Nanobody substitutions against an Alphaproteobacterial GIY-YIG nuclease

The target was a GIY-YIG nuclease from Alphaproteobacteria, possibly a single domain of the full protein: MSGGWVYIMTNRPDGTLYIGVTADLARRAFQHREPVGEGFTKRYGLRMLIWAEWHDSILLAIQREKTINHWRRSWKVALIVKNNPTWANLYGSLNI

The starting binder was a nanobody of 119 residues, numbered here sequentially along the chain shown: QVQLVESGGGLVQAGGSLRLSCTASGRTLSSFASAWFRQAPGKEREFLATVSSSGSTTYYMDSVKGRFTISRDKGKNTVYLQMDSLKPEDTAVYYCTAQDVSLLGLGYWGQGTQVTVSS

Every structure and every outcome described below was computed by structure prediction; none was measured.

The first variant carried one substitution, alanine 33 to serine, in the binder's CDR1. It was predicted to be advantageous, by a plain margin, and became the running best. Ala33 had only rested against the target's Thr86. Ser33 kept that contact and added a hydrogen bond to Thr86, which probably helped, since serine brings a polar hydroxyl to a polar neighbour. In the same model, the binder's Leu103 also gained contact with the target's Leu94.

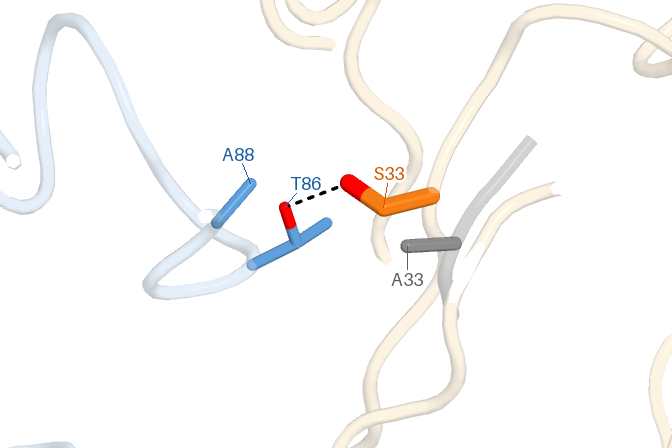
Alanine 33 to serine, with the old side chain in gray, the new one in orange, and the target's Thr86 and Ala88 in blue. Dashes in these pictures mark polar contacts in a single prediction; a bond that most other predictions lack is treated as absent in the text.

The next variant combined serine 33 to leucine, serine 34 to alanine, serine 102 to alanine and leucine 103 to glutamine. Together these were predicted to be damaging, to a plain degree, and the running best stayed in place. Leu33 still touched Thr86 but lost the hydrogen bond. In CDR3, Leu103 had sat against the target's Trp5, Leu90 and Leu94, whereas Gln103 held no steady contact. Ala102 lost the slight touches Ser102 had made on Leu90 and Ser93, and neighbouring Leu104 picked up Leu90. Polar glutamine is a poor match for that greasy patch, though the group cannot be split into separate effects.

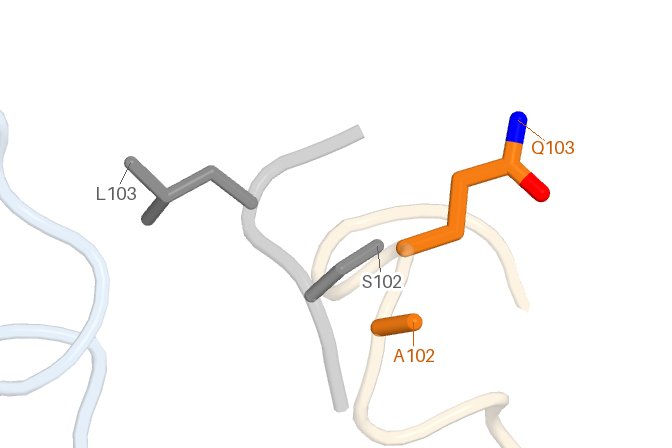
Leucine 103 to glutamine and serine 102 to alanine, with the old binder laid onto the new pose and no target residue close enough to be drawn.

Threonine 97 to tryptophan came next, alone, at the start of CDR3. It was predicted to be strongly damaging and was not kept. Thr97 had lain against the target's Pro85 and hydrogen-bonded to its backbone. The model gave no trustworthy placement for the tryptophan variant, so its new contacts cannot be read. A likely reason for the loss is that a small polar side chain had been exchanged for a very large, mostly nonpolar one.

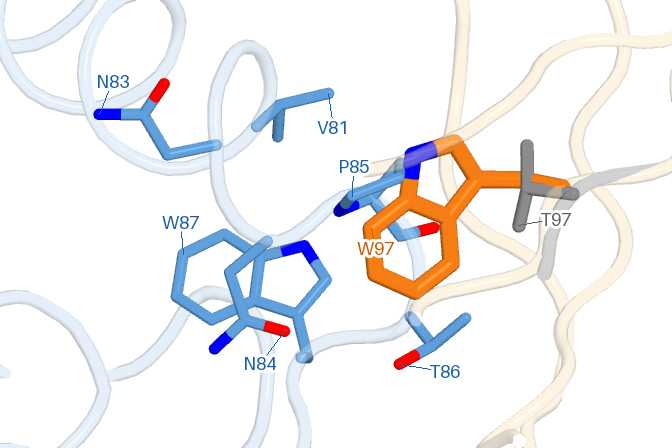
Threonine 97 to tryptophan, laid onto the earlier design's pose, with the target's Val81, Asn83, Asn84, Pro85, Thr86 and Trp87.

Four substitutions then came together: alanine 35 to proline, threonine 97 to aspartate, glycine 105 to alanine and glycine 107 to aspartate. The set was predicted to be strongly damaging, and the running best did not change. In that design, Ala35 touched Thr86, Thr97 held Pro85, and the two glycines came only lightly near Asn83 and Pro85 of the target. No reliable pose emerged for the variant. Two new negative charges and a rigid proline are all plausible contributors, but none can be singled out here.

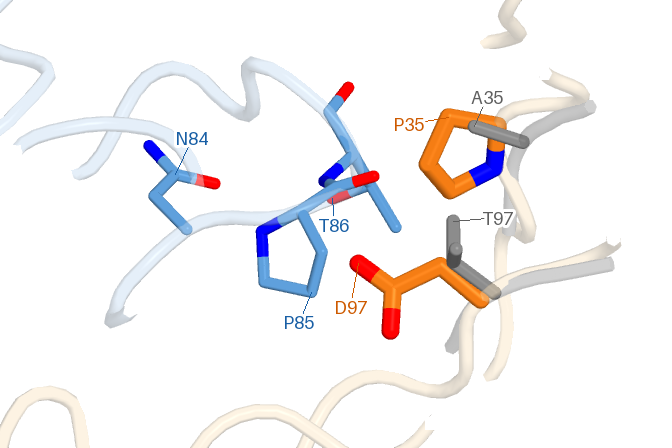
Threonine 97 to aspartate and alanine 35 to proline, laid onto the earlier design's pose, with the target's Asn84, Pro85 and Thr86.

Another group followed: tyrosine 59 to asparagine, threonine 97 to leucine, glutamine 99 to asparagine and serine 102 to arginine. It too was predicted to be strongly damaging and was dropped. Tyr59, in CDR2, had covered the target's Arg12 and Pro13. Gln99 had hydrogen-bonded to Asn84 and Thr86 while also resting on Pro85. The variant had no dependable pose. Asparagine is shorter than glutamine and smaller than tyrosine, so lost reach may have mattered, but the four changes remain entangled.

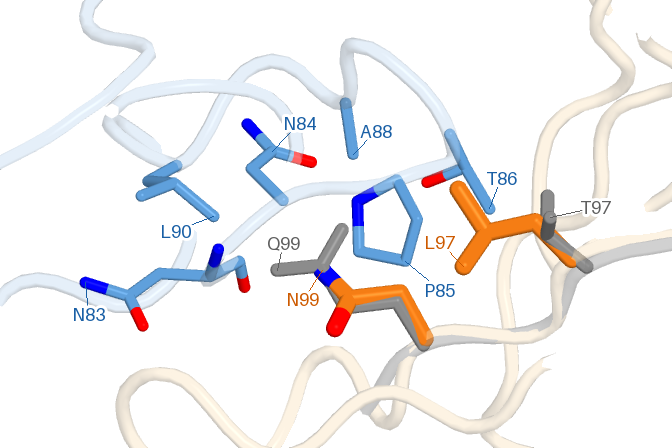
Glutamine 99 to asparagine and threonine 97 to leucine, laid onto the earlier design's pose, with the target's Asn83, Asn84, Pro85, Thr86, Ala88 and Leu90.

Serine 34 to alanine was then modelled alone in CDR1. It was predicted to be tolerated, with no real difference from the running best, which was retained. Ser34 had only grazed Thr86, and Ala34 did the same. With so little contact at stake, removing the hydroxyl probably cost nothing. This also suggests that the same substitution was not the main problem in the earlier group that contained it.

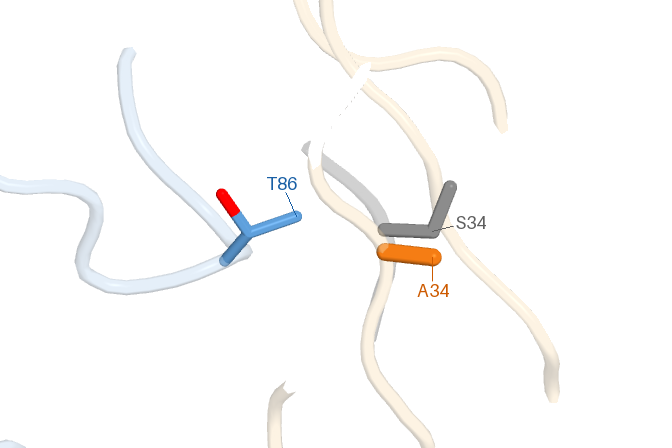
Serine 34 to alanine, with the target's Thr86.

The following variant joined serine 34 to alanine with serine 102 to aspartate, leucine 103 to phenylalanine and tyrosine 108 to methionine. The combination was predicted to be damaging, to a plain degree, and was not adopted. Phe103 lost the contacts Leu103 had made with Trp5, Leu90 and Leu94. Asp102 kept a faint touch on Ser93 but not on Leu90, and Met108 gave up Tyr108's light contact with Pro85. Phenylalanine is nonpolar too, so its larger, aromatic shape may have suited the patch less well, although the other CDR3 changes could share the blame.

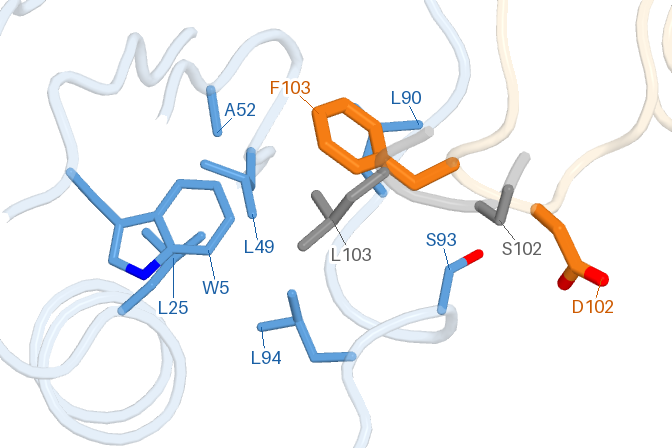
Leucine 103 to phenylalanine and serine 102 to aspartate, with the target's Trp5, Leu25, Leu49, Ala52, Leu90, Ser93 and Leu94.

Next came serine 33 to arginine, alanine 98 to aspartate, glutamine 99 to glutamate and glycine 105 to phenylalanine. This set was predicted to be strongly damaging, leaving the running best untouched. It altered both Ser33 and Gln99, two hydrogen-bonding partners of Thr86, along with Ala98, which lightly met Pro85 and Thr86, and Gly105 beside Asn83. No pose could be trusted. Three new charges and a bulky ring in a closely fitted area offer a possible explanation, without showing which mattered most.

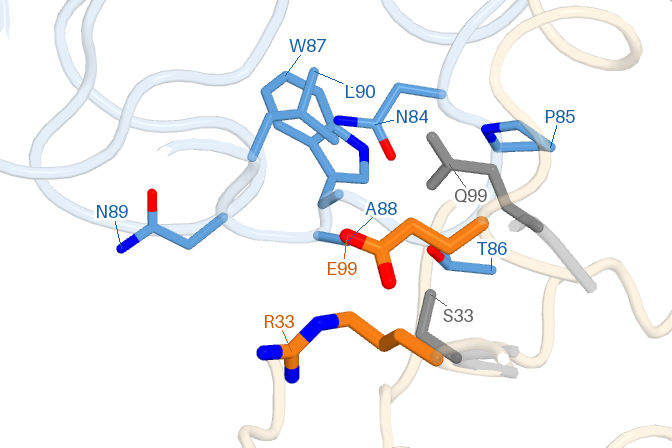
Glutamine 99 to glutamate and serine 33 to arginine, laid onto the earlier design's pose, with the target's Asn84, Pro85, Thr86, Trp87, Ala88, Asn89 and Leu90.

A further group held threonine 28 to serine, phenylalanine 32 to leucine, serine 56 to glycine and glycine 107 to serine. It was predicted to be advantageous, by a plain margin, and all four substitutions were carried forward in a new running best. Positions 28 and 32 in CDR1 and 56 in CDR2 had no steady target contact before or after. Only position 107, in CDR3, changed at the interface: Gly107 had just reached Pro85, and Ser107 settled more fully against it. That extra contact may have helped, but the gain belongs to the group.

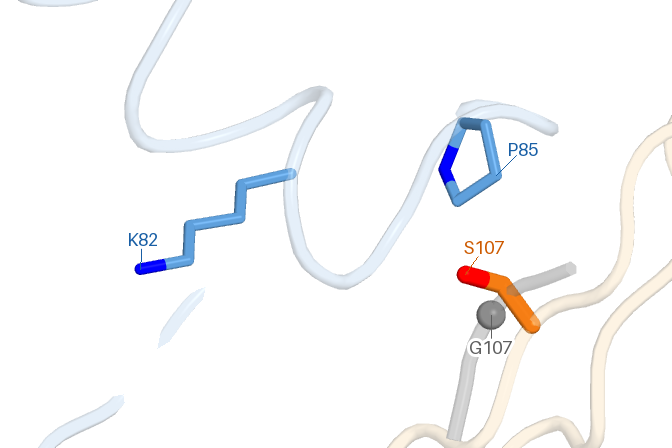
Glycine 107 to serine, with the target's Lys82 and Pro85.

From this new running best, serine 102 to isoleucine was modelled alone. It was predicted to be strongly damaging and was set aside. Ile102 kept a slight touch on Ser93 but lost the one on Leu90. More strikingly, its neighbour Leu103 lost Trp5, Leu90 and Leu94 altogether, while Leu104 gained Leu90. The bulkier, nonpolar isoleucine may have disturbed how this stretch of CDR3 settled.

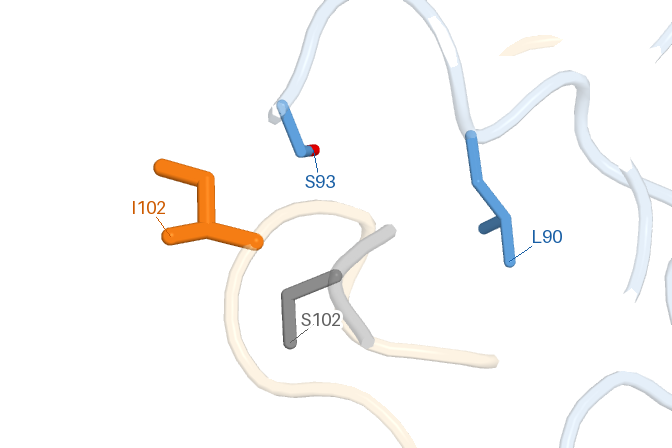
Serine 102 to isoleucine, with the target's Leu90 and Ser93.

Leucine 103 to lysine followed, also alone. It was predicted to be damaging, to a plain degree, and the running best stood. Lys103 made no steady contact where Leu103 had met Trp5, Leu90 and Leu94. A charged side chain is ill suited to a largely nonpolar patch, which probably accounts for the loss.

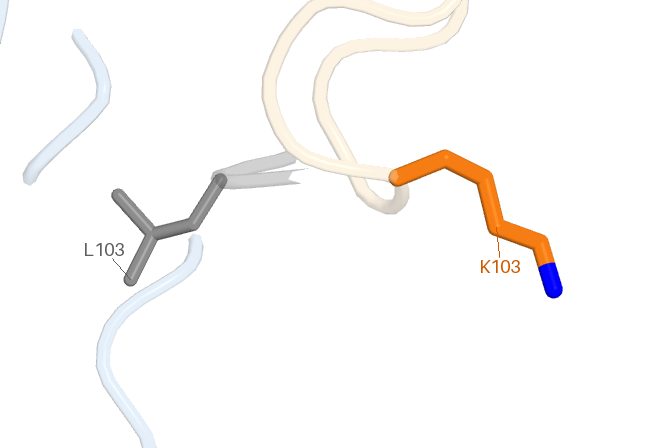
Leucine 103 to lysine, with the old binder laid onto the new pose and no target residue close enough to be drawn.

Valine 101 to tryptophan was the next single substitution. It was predicted to be strongly damaging and went no further. Val101 had rested on the target's Ala88; Trp101 instead lay against Gly92 and Ser93, and the backbone of Leu103 gained a hydrogen bond to Ser93. These new contacts did not rescue the prediction. Tryptophan was probably too large for the place valine had filled.

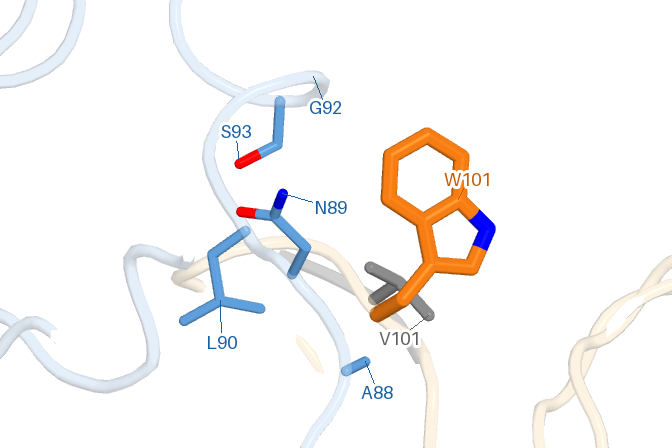
Valine 101 to tryptophan, with the target's Ala88, Asn89, Leu90, Gly92 and Ser93.

Alanine 35 to proline, seen earlier in a group, was now modelled by itself. It was predicted to be strongly damaging, so the running best was kept. Ala35 had touched Thr86, but the proline variant gave no reliable pose. Proline's rigid ring may have disturbed CDR1. The result shows that this substitution alone was enough for a large predicted loss.

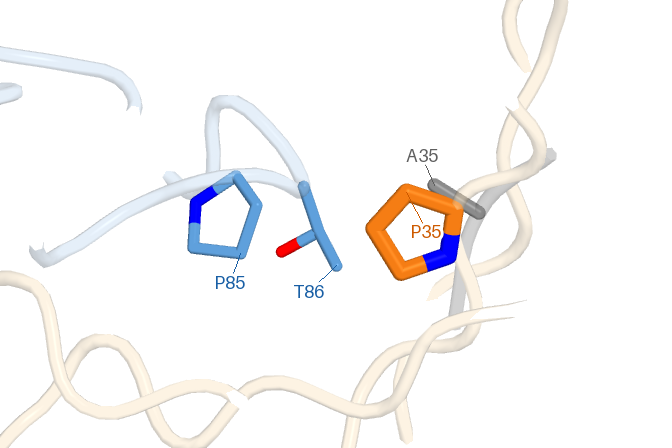
Alanine 35 to proline, laid onto the earlier design's pose, with the target's Pro85 and Thr86.

Then serine 34 to asparagine, alanine 35 to tyrosine, valine 101 to histidine and serine 107 to isoleucine were combined. Strongly damaging was again the prediction, and none was retained. The contacts at risk were Ala35 on Thr86, Val101 on Ala88 and Ser107 on Pro85, with Ser34 only skimming Thr86. The variant's pose was not dependable. All four side chains grew larger, so crowding is a reasonable suspicion, but not one that can be assigned to a single position.

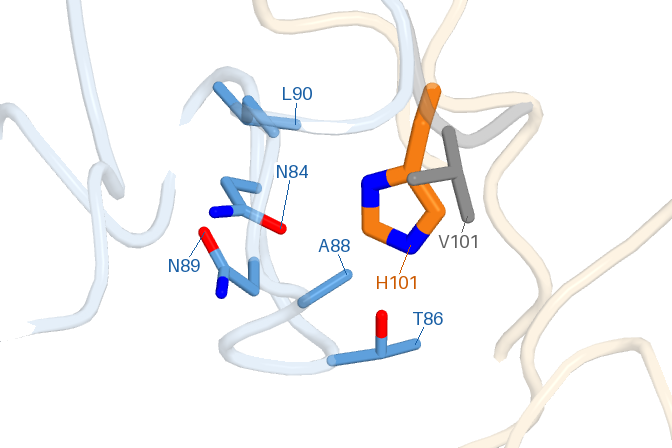
Valine 101 to histidine, laid onto the earlier design's pose, with the target's Asn84, Thr86, Ala88, Asn89 and Leu90.

Threonine 50 to isoleucine, tyrosine 59 to glutamate, serine 102 to alanine and serine 107 to glycine formed another group. It was predicted to be strongly damaging and was rejected. Thr50, in CDR2, had hydrogen-bonded to the backbone of Thr86, which isoleucine's hydrocarbon side chain cannot do. Tyr59 had covered Arg12 and Pro13, and Ser107 had rested on Pro85. With no trustworthy pose, the share owed to each change stays unknown.

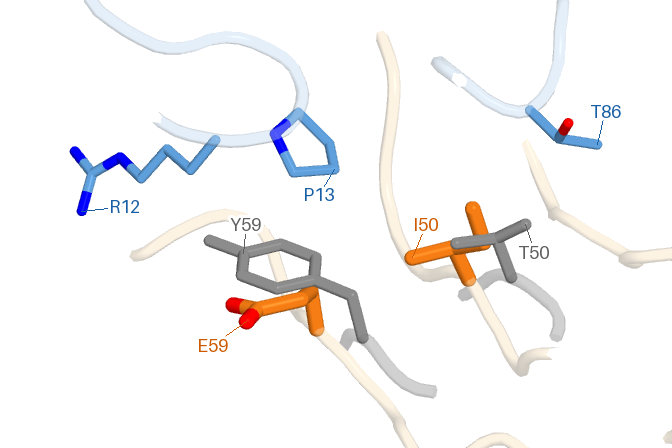
Tyrosine 59 to glutamate and threonine 50 to isoleucine, with the target's Arg12, Pro13 and Thr86.

Glycine 105 to tryptophan, in CDR3, was modelled alone. It was predicted to be strongly damaging and was not carried forward. Gly105 had only skimmed Asn83, and Trp105 made no steady contact. Elsewhere, Gln99 gained a hydrogen bond to the backbone of Asn83 but lost Pro85, while Leu103 lost Trp5 and Leu90. New contacts from Val101's backbone to Ser93 and from Leu104 to Leu90 did not compensate. The jump from no side chain to a very bulky one probably shifted the loop.

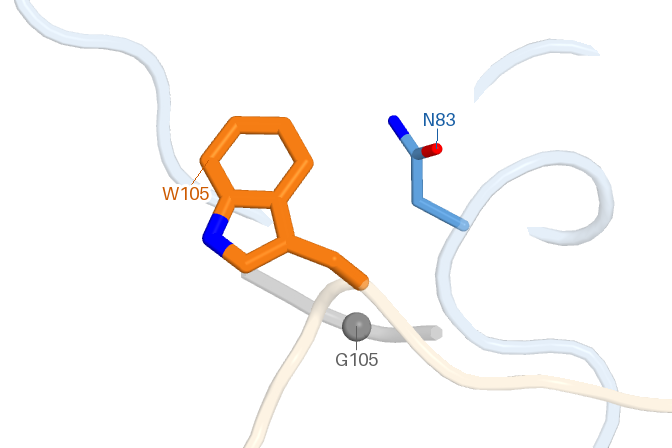
Glycine 105 to tryptophan, with the target's Asn83.

Serine 107 to tyrosine was also modelled singly. It was predicted to be damaging, to a plain degree, and the running best remained. Ser107 had touched only Pro85. Tyr107 kept that contact, added Lys82 and Asn83, and formed hydrogen bonds to Asn83 and to the backbone of Lys82. The contacts do not explain the poorer prediction; they show that a fuller list of them need not mean stronger predicted binding.

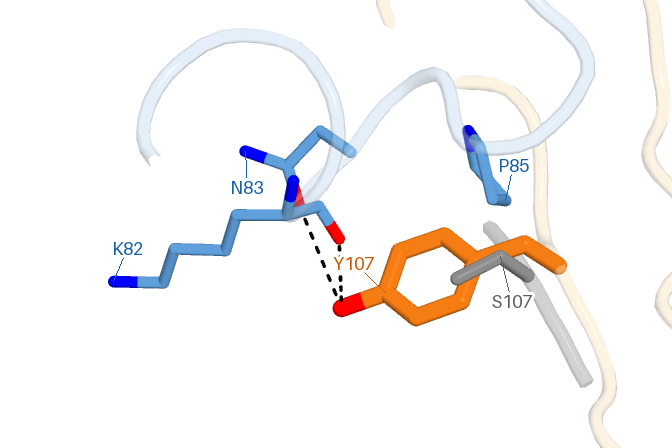
Serine 107 to tyrosine, with the target's Lys82, Asn83 and Pro85.

One more group joined serine 33 to threonine, tyrosine 59 to glycine, glycine 105 to arginine and serine 107 to threonine. It was predicted to be strongly damaging and was not kept. Threonine retains a hydroxyl at 33 and 107, but glycine removes the whole side chain that had covered Arg12 and Pro13, and arginine puts bulk and charge beside Asn83. Those two changes look the more disruptive, though the unreliable pose leaves this open.

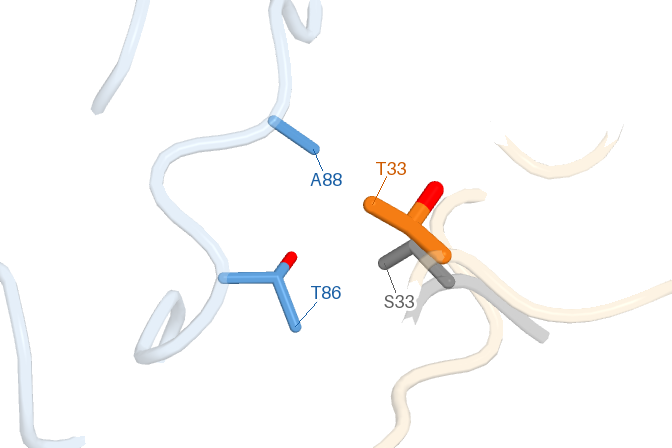
Serine 33 to threonine, with the target's Thr86 and Ala88.

The overall best was therefore the design carrying serine 33 together with serine 28, leucine 32, glycine 56 and serine 107. It was predicted to be far better than the starting binder, with moderate confidence in its modelled interface: QVQLVESGGGLVQAGGSLRLSCTASGRSLSSLSSAWFRQAPGKEREFLATVSSSGGTTYYMDSVKGRFTISRDKGKNTVYLQMDSLKPEDTAVYYCTAQDVSLLGLSYWGQGTQVTVSS

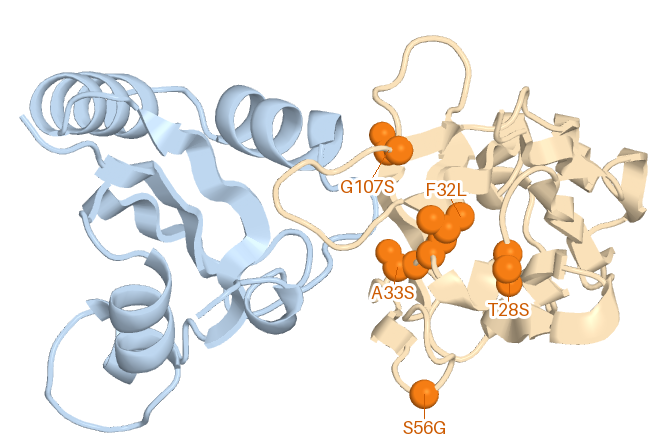
The whole final complex, with the target in pale blue, the binder in pale orange, and the side chains that differ from the start as orange spheres.

For this target, the predictions favor a binder that meets Thr86 and Pro85 with small or polar side chains and the patch of Trp5, Leu90 and Leu94 with leucine. Serine at 33 has the clearest support, since it was advantageous alone. Alanine at 35 and threonine at 97 are also favored: proline at 35 and tryptophan at 97 were each strongly damaging by themselves. Gln99 and Thr50 supply hydrogen bonds around Thr86, and Tyr59 covers Arg12 and Pro13, but these three were changed only in groups, so keeping them is a cautious choice.

In CDR3, leucine at 103 is favored over lysine, with glutamine and phenylalanine doubtful because they came in groups. Valine at 101, serine at 102 and glycine at 105 are best left alone, given the large predicted losses from tryptophan, isoleucine and tryptophan respectively. Serine at 107 is preferred to tyrosine, although its own share in the improvement is unproven. Position 34 accepts serine or alanine equally. Phe37, Phe47, Met61 and Trp109 also contact the target but were never varied, so their needs remain untested. Above all, the predictions advise against bulk in the tight parts of CDR3 and charge against the nonpolar patch, and against judging a substitution by its number of contacts alone.